# Interface mutations in a minibinder against a GrpB family protein

The target was a bacterial GrpB family protein.

Target sequence: MQDKRLQEMTLEELWELFPVVLTPHNPQWSYWAKEEMQLLSSLLAGYNPAINHIGSTAIPNIQSKPIVDILVEVSPDIKLQPIKNILEANGYIGMAQSGNRLSLNKGYTSKGYADKVFHIHIRRFDDNDEILFRDYLIGHPDAAKEYEILKLSLLPKYRHNRDGYTDAKTEFVNRMIKAAKRAFYQVRPSSH

Starting binder sequence: SIEDLTEKQAKTLVYALDDYKRMLFILAYRAKEGKEEIKERIREVDELQREYMKVYLRKKGVEGEPSEEEYQEVKDELEDAEALNH

Predicted structure:
Amino acid sequence: MQDKRLQEMTLEELWELFPVVLTPHNPQWSYWAKEEMQLLSSLLAGYNPAINHIGSTAIPNIQSKPIVDILVEVSPDIKLQPIKNILEANGYIGMAQSGNRLSLNKGYTSKGYADKVFHIHIRRFDDNDEILFRDYLIGHPDAAKEYEILKLSLLPKYRHNRDGYTDAKTEFVNRMIKAAKRAFYQVRPSSH
Amino acid sequence: SIEDLTEKQAKTLVYALDDYKRMLFILAYRAKEGKEEIKERIREVDELQREYMKVYLRKKGVEGEPSEEEYQEVKDELEDAEALNH
Repeated sequence: MQDKRLQEMTLEELWELFPVVLTPHNPQWSYWAKEEMQLLSSLLAGYNPAINHIGSTAIPNIQSKPIVDILVEVSPDIKLQPIKNILEANGYIGMAQSGNRLSLNKGYTSKGYADKVFHIHIRRFDDNDEILFRDYLIGHPDAAKEYEILKLSLLPKYRHNRDGYTDAKTEFVNRMIKAAKRAFYQVRPSSH
Repeated sequence: SIEDLTEKQAKTLVYALDDYKRMLFILAYRAKEGKEEIKERIREVDELQREYMKVYLRKKGVEGEPSEEEYQEVKDELEDAEALNH
């Protein structure tokens, strides 16, 4: 039984409370994403955003953390602070901000975790390699399975080798993005 | 000593402290009591993370004091990793 106050916990104790797990793909994630994207589109209508479901929950038939990632792209001419203010007034928690990027989370309530957890990534137009990665894996199920196997193989090491986990995933992701860009620039598939 | 860390060791600490900071933001949001203690912990983690970012950047080849733009590049690296962490 945990008697320690949450504010007194060390990083190691918090890691024990929140283990990294992967779950089977949940077909409902696409519907949760669609609903949330509609809400974001409504809240940010004046900014003309491009909004996309990204991350492993957007890729069918592979295991993922049950966290729905949504990418929101806006013009470089728009200040991010008004967007942050709108979203924080509507249940999002600001997590990180720079001049070109803003991230927020939803589903972290005063009563605990909600059923649906969202991570929102606000970017400038074309800062969106996550879309290429998503689309490549959707179109290449063997690559998607390779990514799943990679993530599963790294799980036992996560607590003590986060940079190795991140490096291995980043190398794979960059390789897939590079492959996606090569395919995109072809006029038509070569027969020979 | 902090200056004796390898690039990999410094990177590991930057990433671990970022994960801790994210958890502390969640705890501060949920806290009924002790919110100011958690916010102070966040500030302490920020300061420590910045010191390890400096070591990380120097081991990667940055000479002298890193610029704010160089620190921001590390923060962007962390955000890229977060977007793909799931």

All structures were computer models, and all effects on binding were predicted from them rather than measured.

## The contact faces of helices 1 and 3

The first trial, Y20L, replaced a tyrosine in binder helix 1 that rested against target L11 and L14. The predicted interface was worse than that of the running best, then the starting design. The leucine reached only L11, suggesting that it was too small to cover this hydrophobic patch as the ring had.

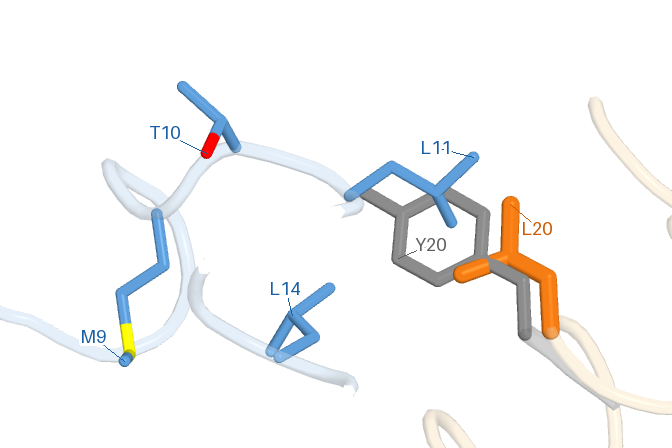
Y20L beside target L11 and L14, with the old side chain in gray, the new one in orange and target residues in blue. Here and below, any dashes link polar atoms that lie close in one sampled model; the description keeps to bonds found in a majority of the models.

T12Y, also in helix 1, replaced a threonine hydrogen-bonded to target D163. The mutation seemed not to matter for predicted binding and was not kept. The tyrosine only grazed target W15 and D163, so the original hydrogen bond may have contributed little.

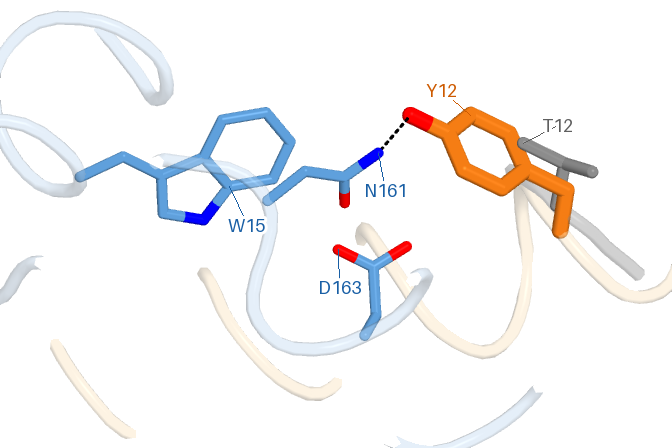
T12Y with target W15, N161 and D163.

I26K put a lysine where a helix 1 isoleucine lay against target Y108. This variant was predicted to bind far worse. It could not be placed reliably on the target, leaving its contacts unknown, but the cost of burying a charge against a hydrophobic surface was a plausible cause.

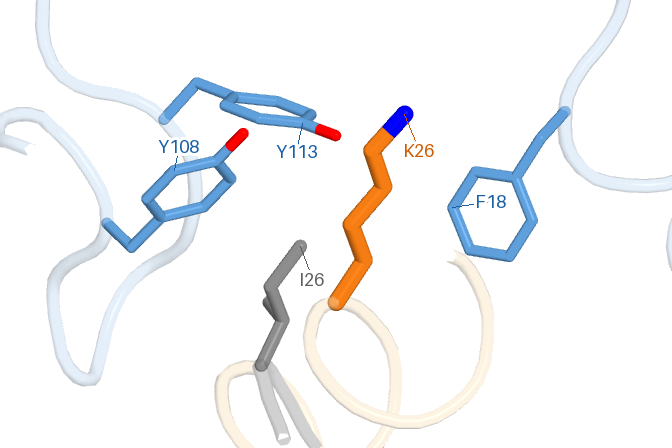
I26K with target F18, Y108 and Y113.

In helix 3, E82S replaced a glutamate that formed a hydrogen bond with target H119. The computed interface was far poorer than that of the running best. Again no dependable binding arrangement emerged; serine may have lacked the reach or charge needed here.

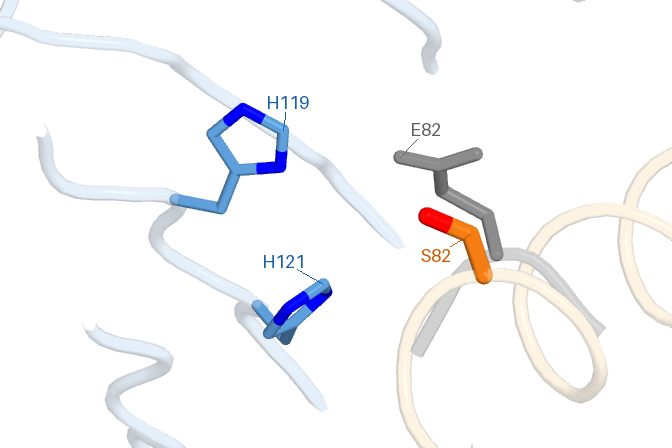
E82S with target H119 and H121.

M23V shortened a helix 1 methionine nestled among target L14, W15 and F18. The mutation appeared to leave predicted binding about the same and was set aside. Valine retained only L14, while elsewhere binder K8 gained a salt bridge to target D163. Either the lost packing mattered little or such adjustments offset it.

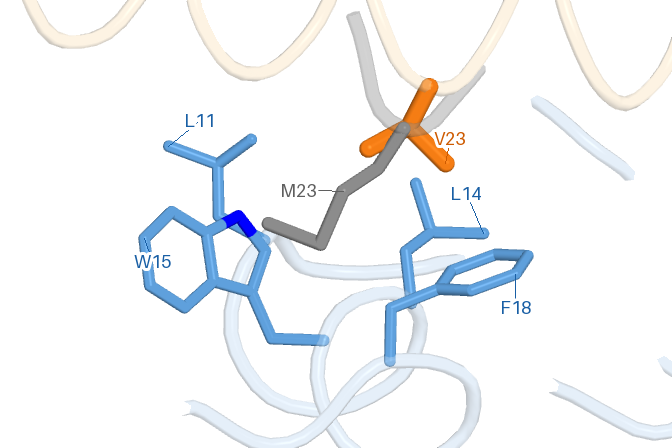
M23V with target L11, L14, W15 and F18.

## Helix 3 and the C-terminal tip

H86T altered the binder's terminal residue. The histidine sat against target K65, I67, D69 and H119, hydrogen-bonded to D69, and bonded through its backbone to S64, K65 and K151. The variant was expected to bind worse. Threonine made only a packing contact with D69 and a backbone hydrogen bond to target S56, probably because it filled too little of the pocket to hold the terminus in place.

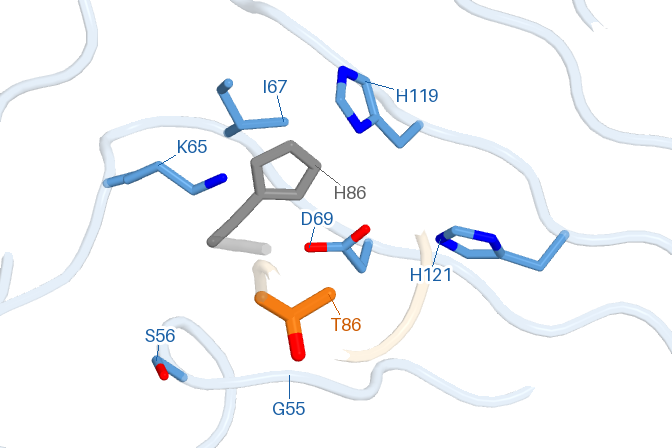
H86T with target S56, K65, I67, D69 and H119.

E79D shortened a helix 3 acid that was hydrogen-bonded to target S103. The modelled interface was better than that of the running best, and the mutation was carried forward. The aspartate lay against target R101, formed salt bridges with R101 and R123, and hydrogen-bonded to H121. Since the charge was unchanged, the gain likely came from placing the carboxylate where it could pair with the arginines.

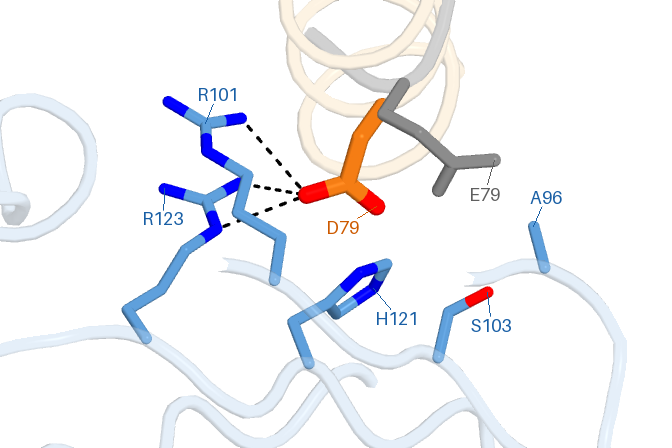
E79D with target R101, S103, H121 and R123.

## The N-terminal end of helix 1

On the E79D background, K8H replaced a lysine that made only light contact with target D163 and D167. The mutation seemed to hurt predicted binding. Histidine brushed D167 alone; being shorter and mostly neutral, it probably offered less attraction to this acidic patch.

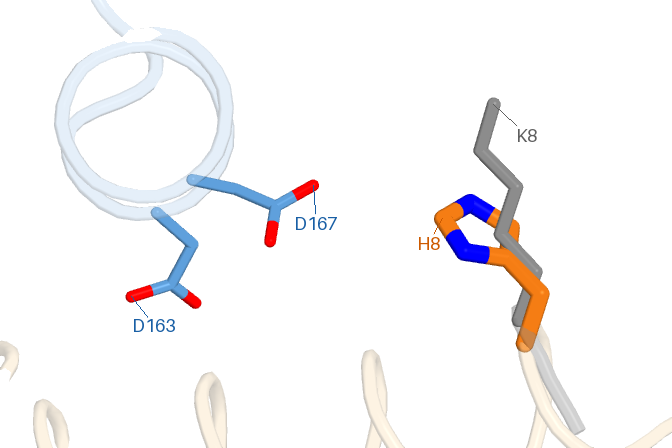
K8H with target D163 and D167.

K8T exchanged the same lysine, at the edge of those aspartates, for threonine. This variant was predicted to bind far worse than the running best. Threonine made no persistent contact, and distant hydrogen bonds from binder E82 to target H119 and between the backbones of binder H86 and target K65 disappeared. Both trials suggested that a long, positive side chain mattered here despite its slight direct contact.

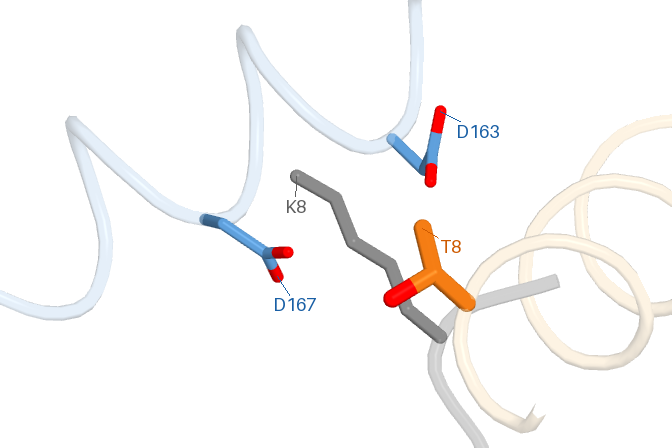
K8T with target D163 and D167.

## Helix 3 at the target's arginine pair

D80N neutralized an aspartate that formed salt bridges with target R101 and R123 but also lay near the like-charged E130. The predicted interface was far worse than that of the running best. Asparagine offered only a hydrogen bond to R101, so any relief from repulsion was apparently outweighed by the lost ion pairing.

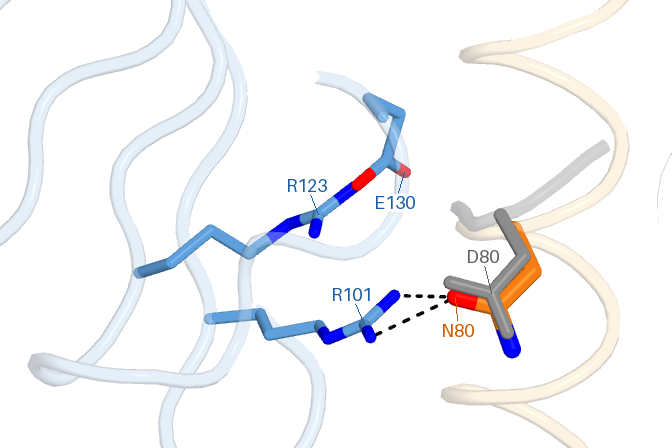
D80N with target R101, R123 and E130.

D80E lengthened the same arginine-bound aspartate while preserving its charge. In the model, the mutation seemed to hurt binding severely. Glutamate paired with R101 but not R123, and the backbone hydrogen bond from binder D76 to R101 was among the contacts lost elsewhere. Position 80 thus appeared to require both the charge and the short reach of aspartate.

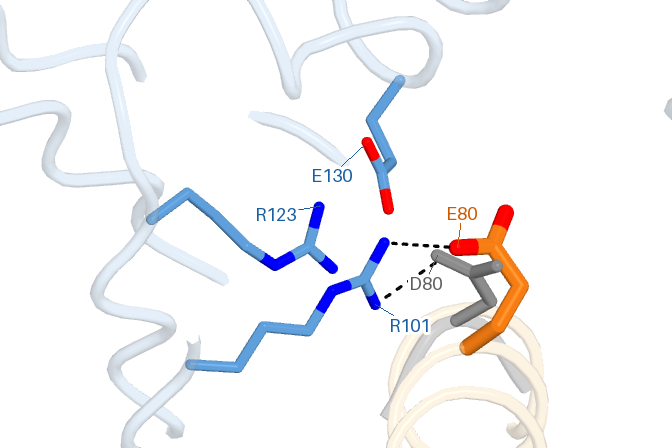
D80E with target R101, R123 and E130.

## The middle of helix 1

Y20L was next tried in the presence of E79D, where the tyrosine still lay across target L11 and L14. The variant was predicted to bind far worse. This time leucine retained L14 alone, and contacts gained elsewhere, including binder L27 against target F18, did not compensate. On neither background did it span the patch, consistent with a preference for the larger ring, although the contacts did not explain the heavier penalty here.

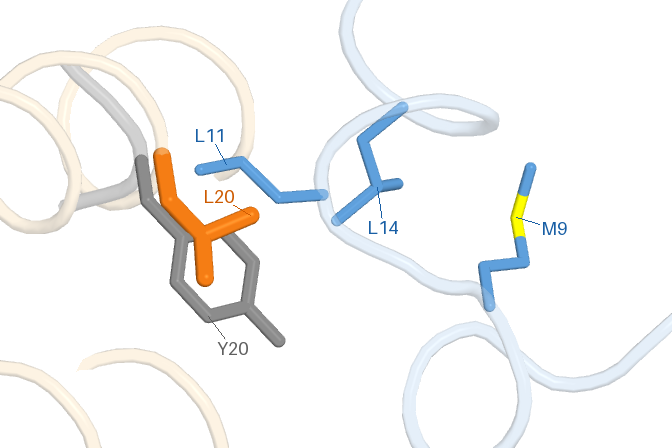
Y20L with target M9, L11 and L14.

## Helix 3 along the target's S98 loop

K75F substituted phenylalanine for a lysine that leaned on target S98. The computed interface was worse than that of the running best. The ring merely skimmed target Q97 and S98, a polar surface that probably suited a flexible lysine better than a rigid hydrophobic group.

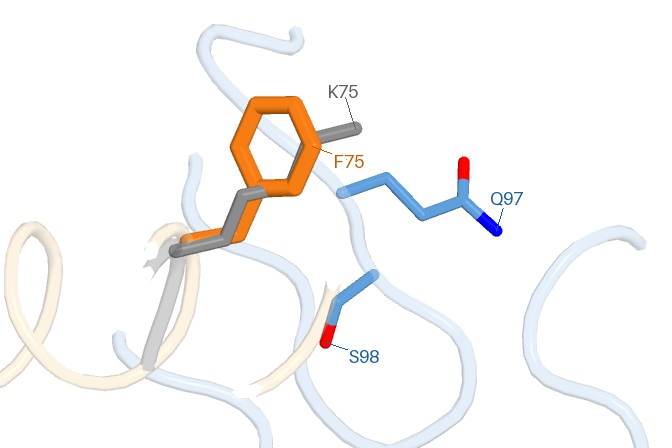
K75F with target Q97 and S98.

Q72D replaced a glutamine that rested on target S98 and hydrogen-bonded to the backbone of G99. The mutation seemed to help predicted binding and joined E79D in the running best. Aspartate kept the same contacts, which therefore did not explain the gain, although a carboxylate may accept a stronger hydrogen bond. Elsewhere, binder E37 gained a salt bridge to target R5, and the backbone of binder N85 bonded to target K65.

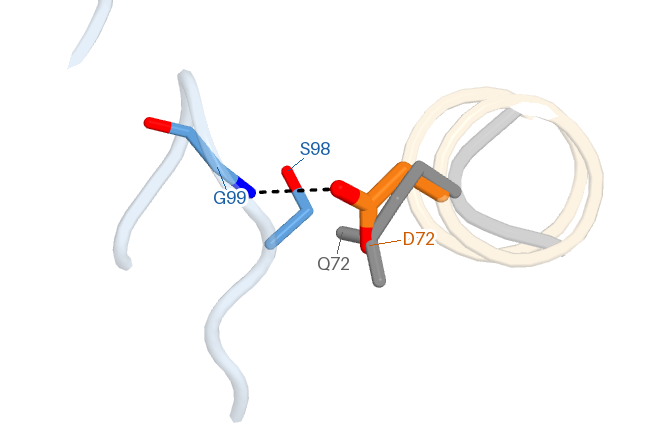
Q72D with target S98 and G99.

## Helix 1 along the target's Y108 loop

R30I replaced an arginine near the end of helix 1 that lay against target S110. The variant was predicted to bind better and became the running best. Isoleucine contacted both T109 and S110, and binder M23 and I26 gained packing with target F18, although some contacts elsewhere lapsed, including binder Y20 with target L14. The arginine had formed no salt bridge, so a compact nonpolar side chain may have let the helix settle more closely at little electrostatic cost.

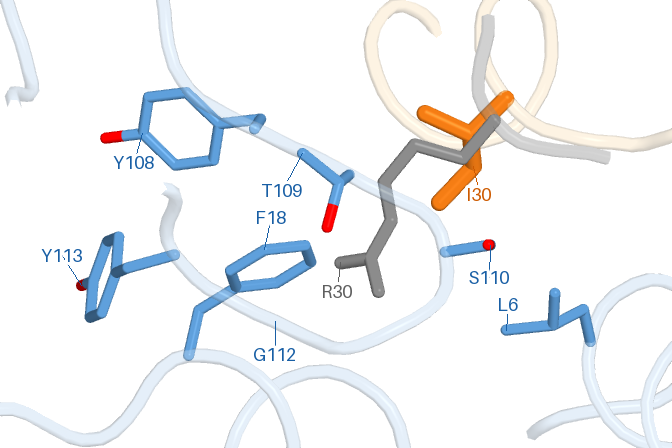
R30I with target F18, Y108, T109 and S110.

I26V trimmed the isoleucine that now sat among target F18, M95 and Y108. The predicted interface was about equal to that of the running best, which stayed unchanged. Valine preserved the same partners, and binder D80 regained a salt bridge to target R123. Read alongside I26K, this suggested that hydrophobic character mattered more than exact size.

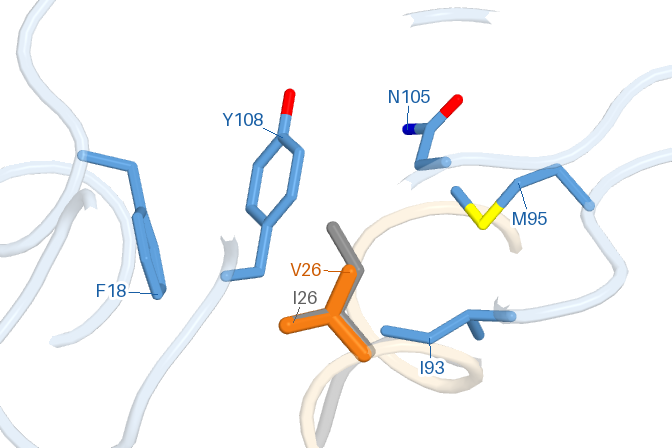
I26V with target F18, M95 and Y108.

## The interface as a whole

The best design overall was R30I/Q72D/E79D. Its interface was modelled with confidence, and it was predicted to bind far better than the starting design.

Final binder sequence: SIEDLTEKQAKTLVYALDDYKRMLFILAYIAKEGKEEIKERIREVDELQREYMKVYLRKKGVEGEPSEEEYDEVKDELDDAEALNH

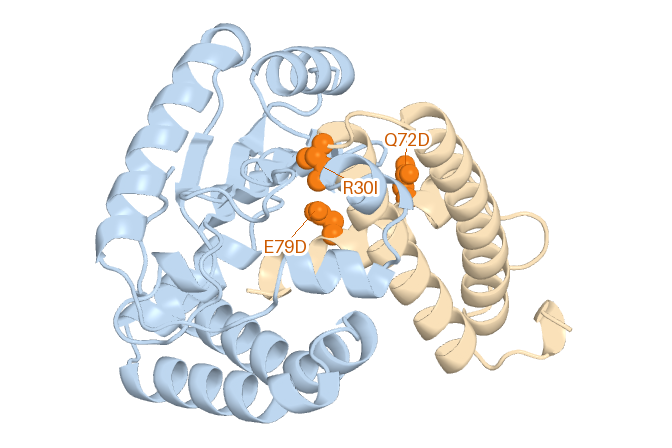
The final complex, with the target in pale blue, the binder in pale orange and the side chains that differ from the start as orange spheres.

Along binder helix 1, the predictions favored hydrophobic packing supported by complementary charge. Position 20 preferred tyrosine to leucine beside target L11, position 26 accepted isoleucine or valine among target F18, M95 and Y108, and position 30 preferred isoleucine to arginine at target T109 and S110. Lysine was favored at position 8, where the final model showed salt bridges to target D163 and D167. Positions 12 and 23 tolerated the substitutions tried.

Along helix 3, the predictions favored precisely placed acids: aspartate at 72 for the target's S98 loop, aspartates at 79 and 80 near target R101 and R123, and glutamate at 82 for target H119 and R162. At the terminus, histidine suited the pocket around target D69 better than threonine. The changes they argued against were a lysine at 26, smaller side chains at 20, 82 or 86, loss of charge at 8 or 80, a longer acid at 79 or 80, and phenylalanine at 75.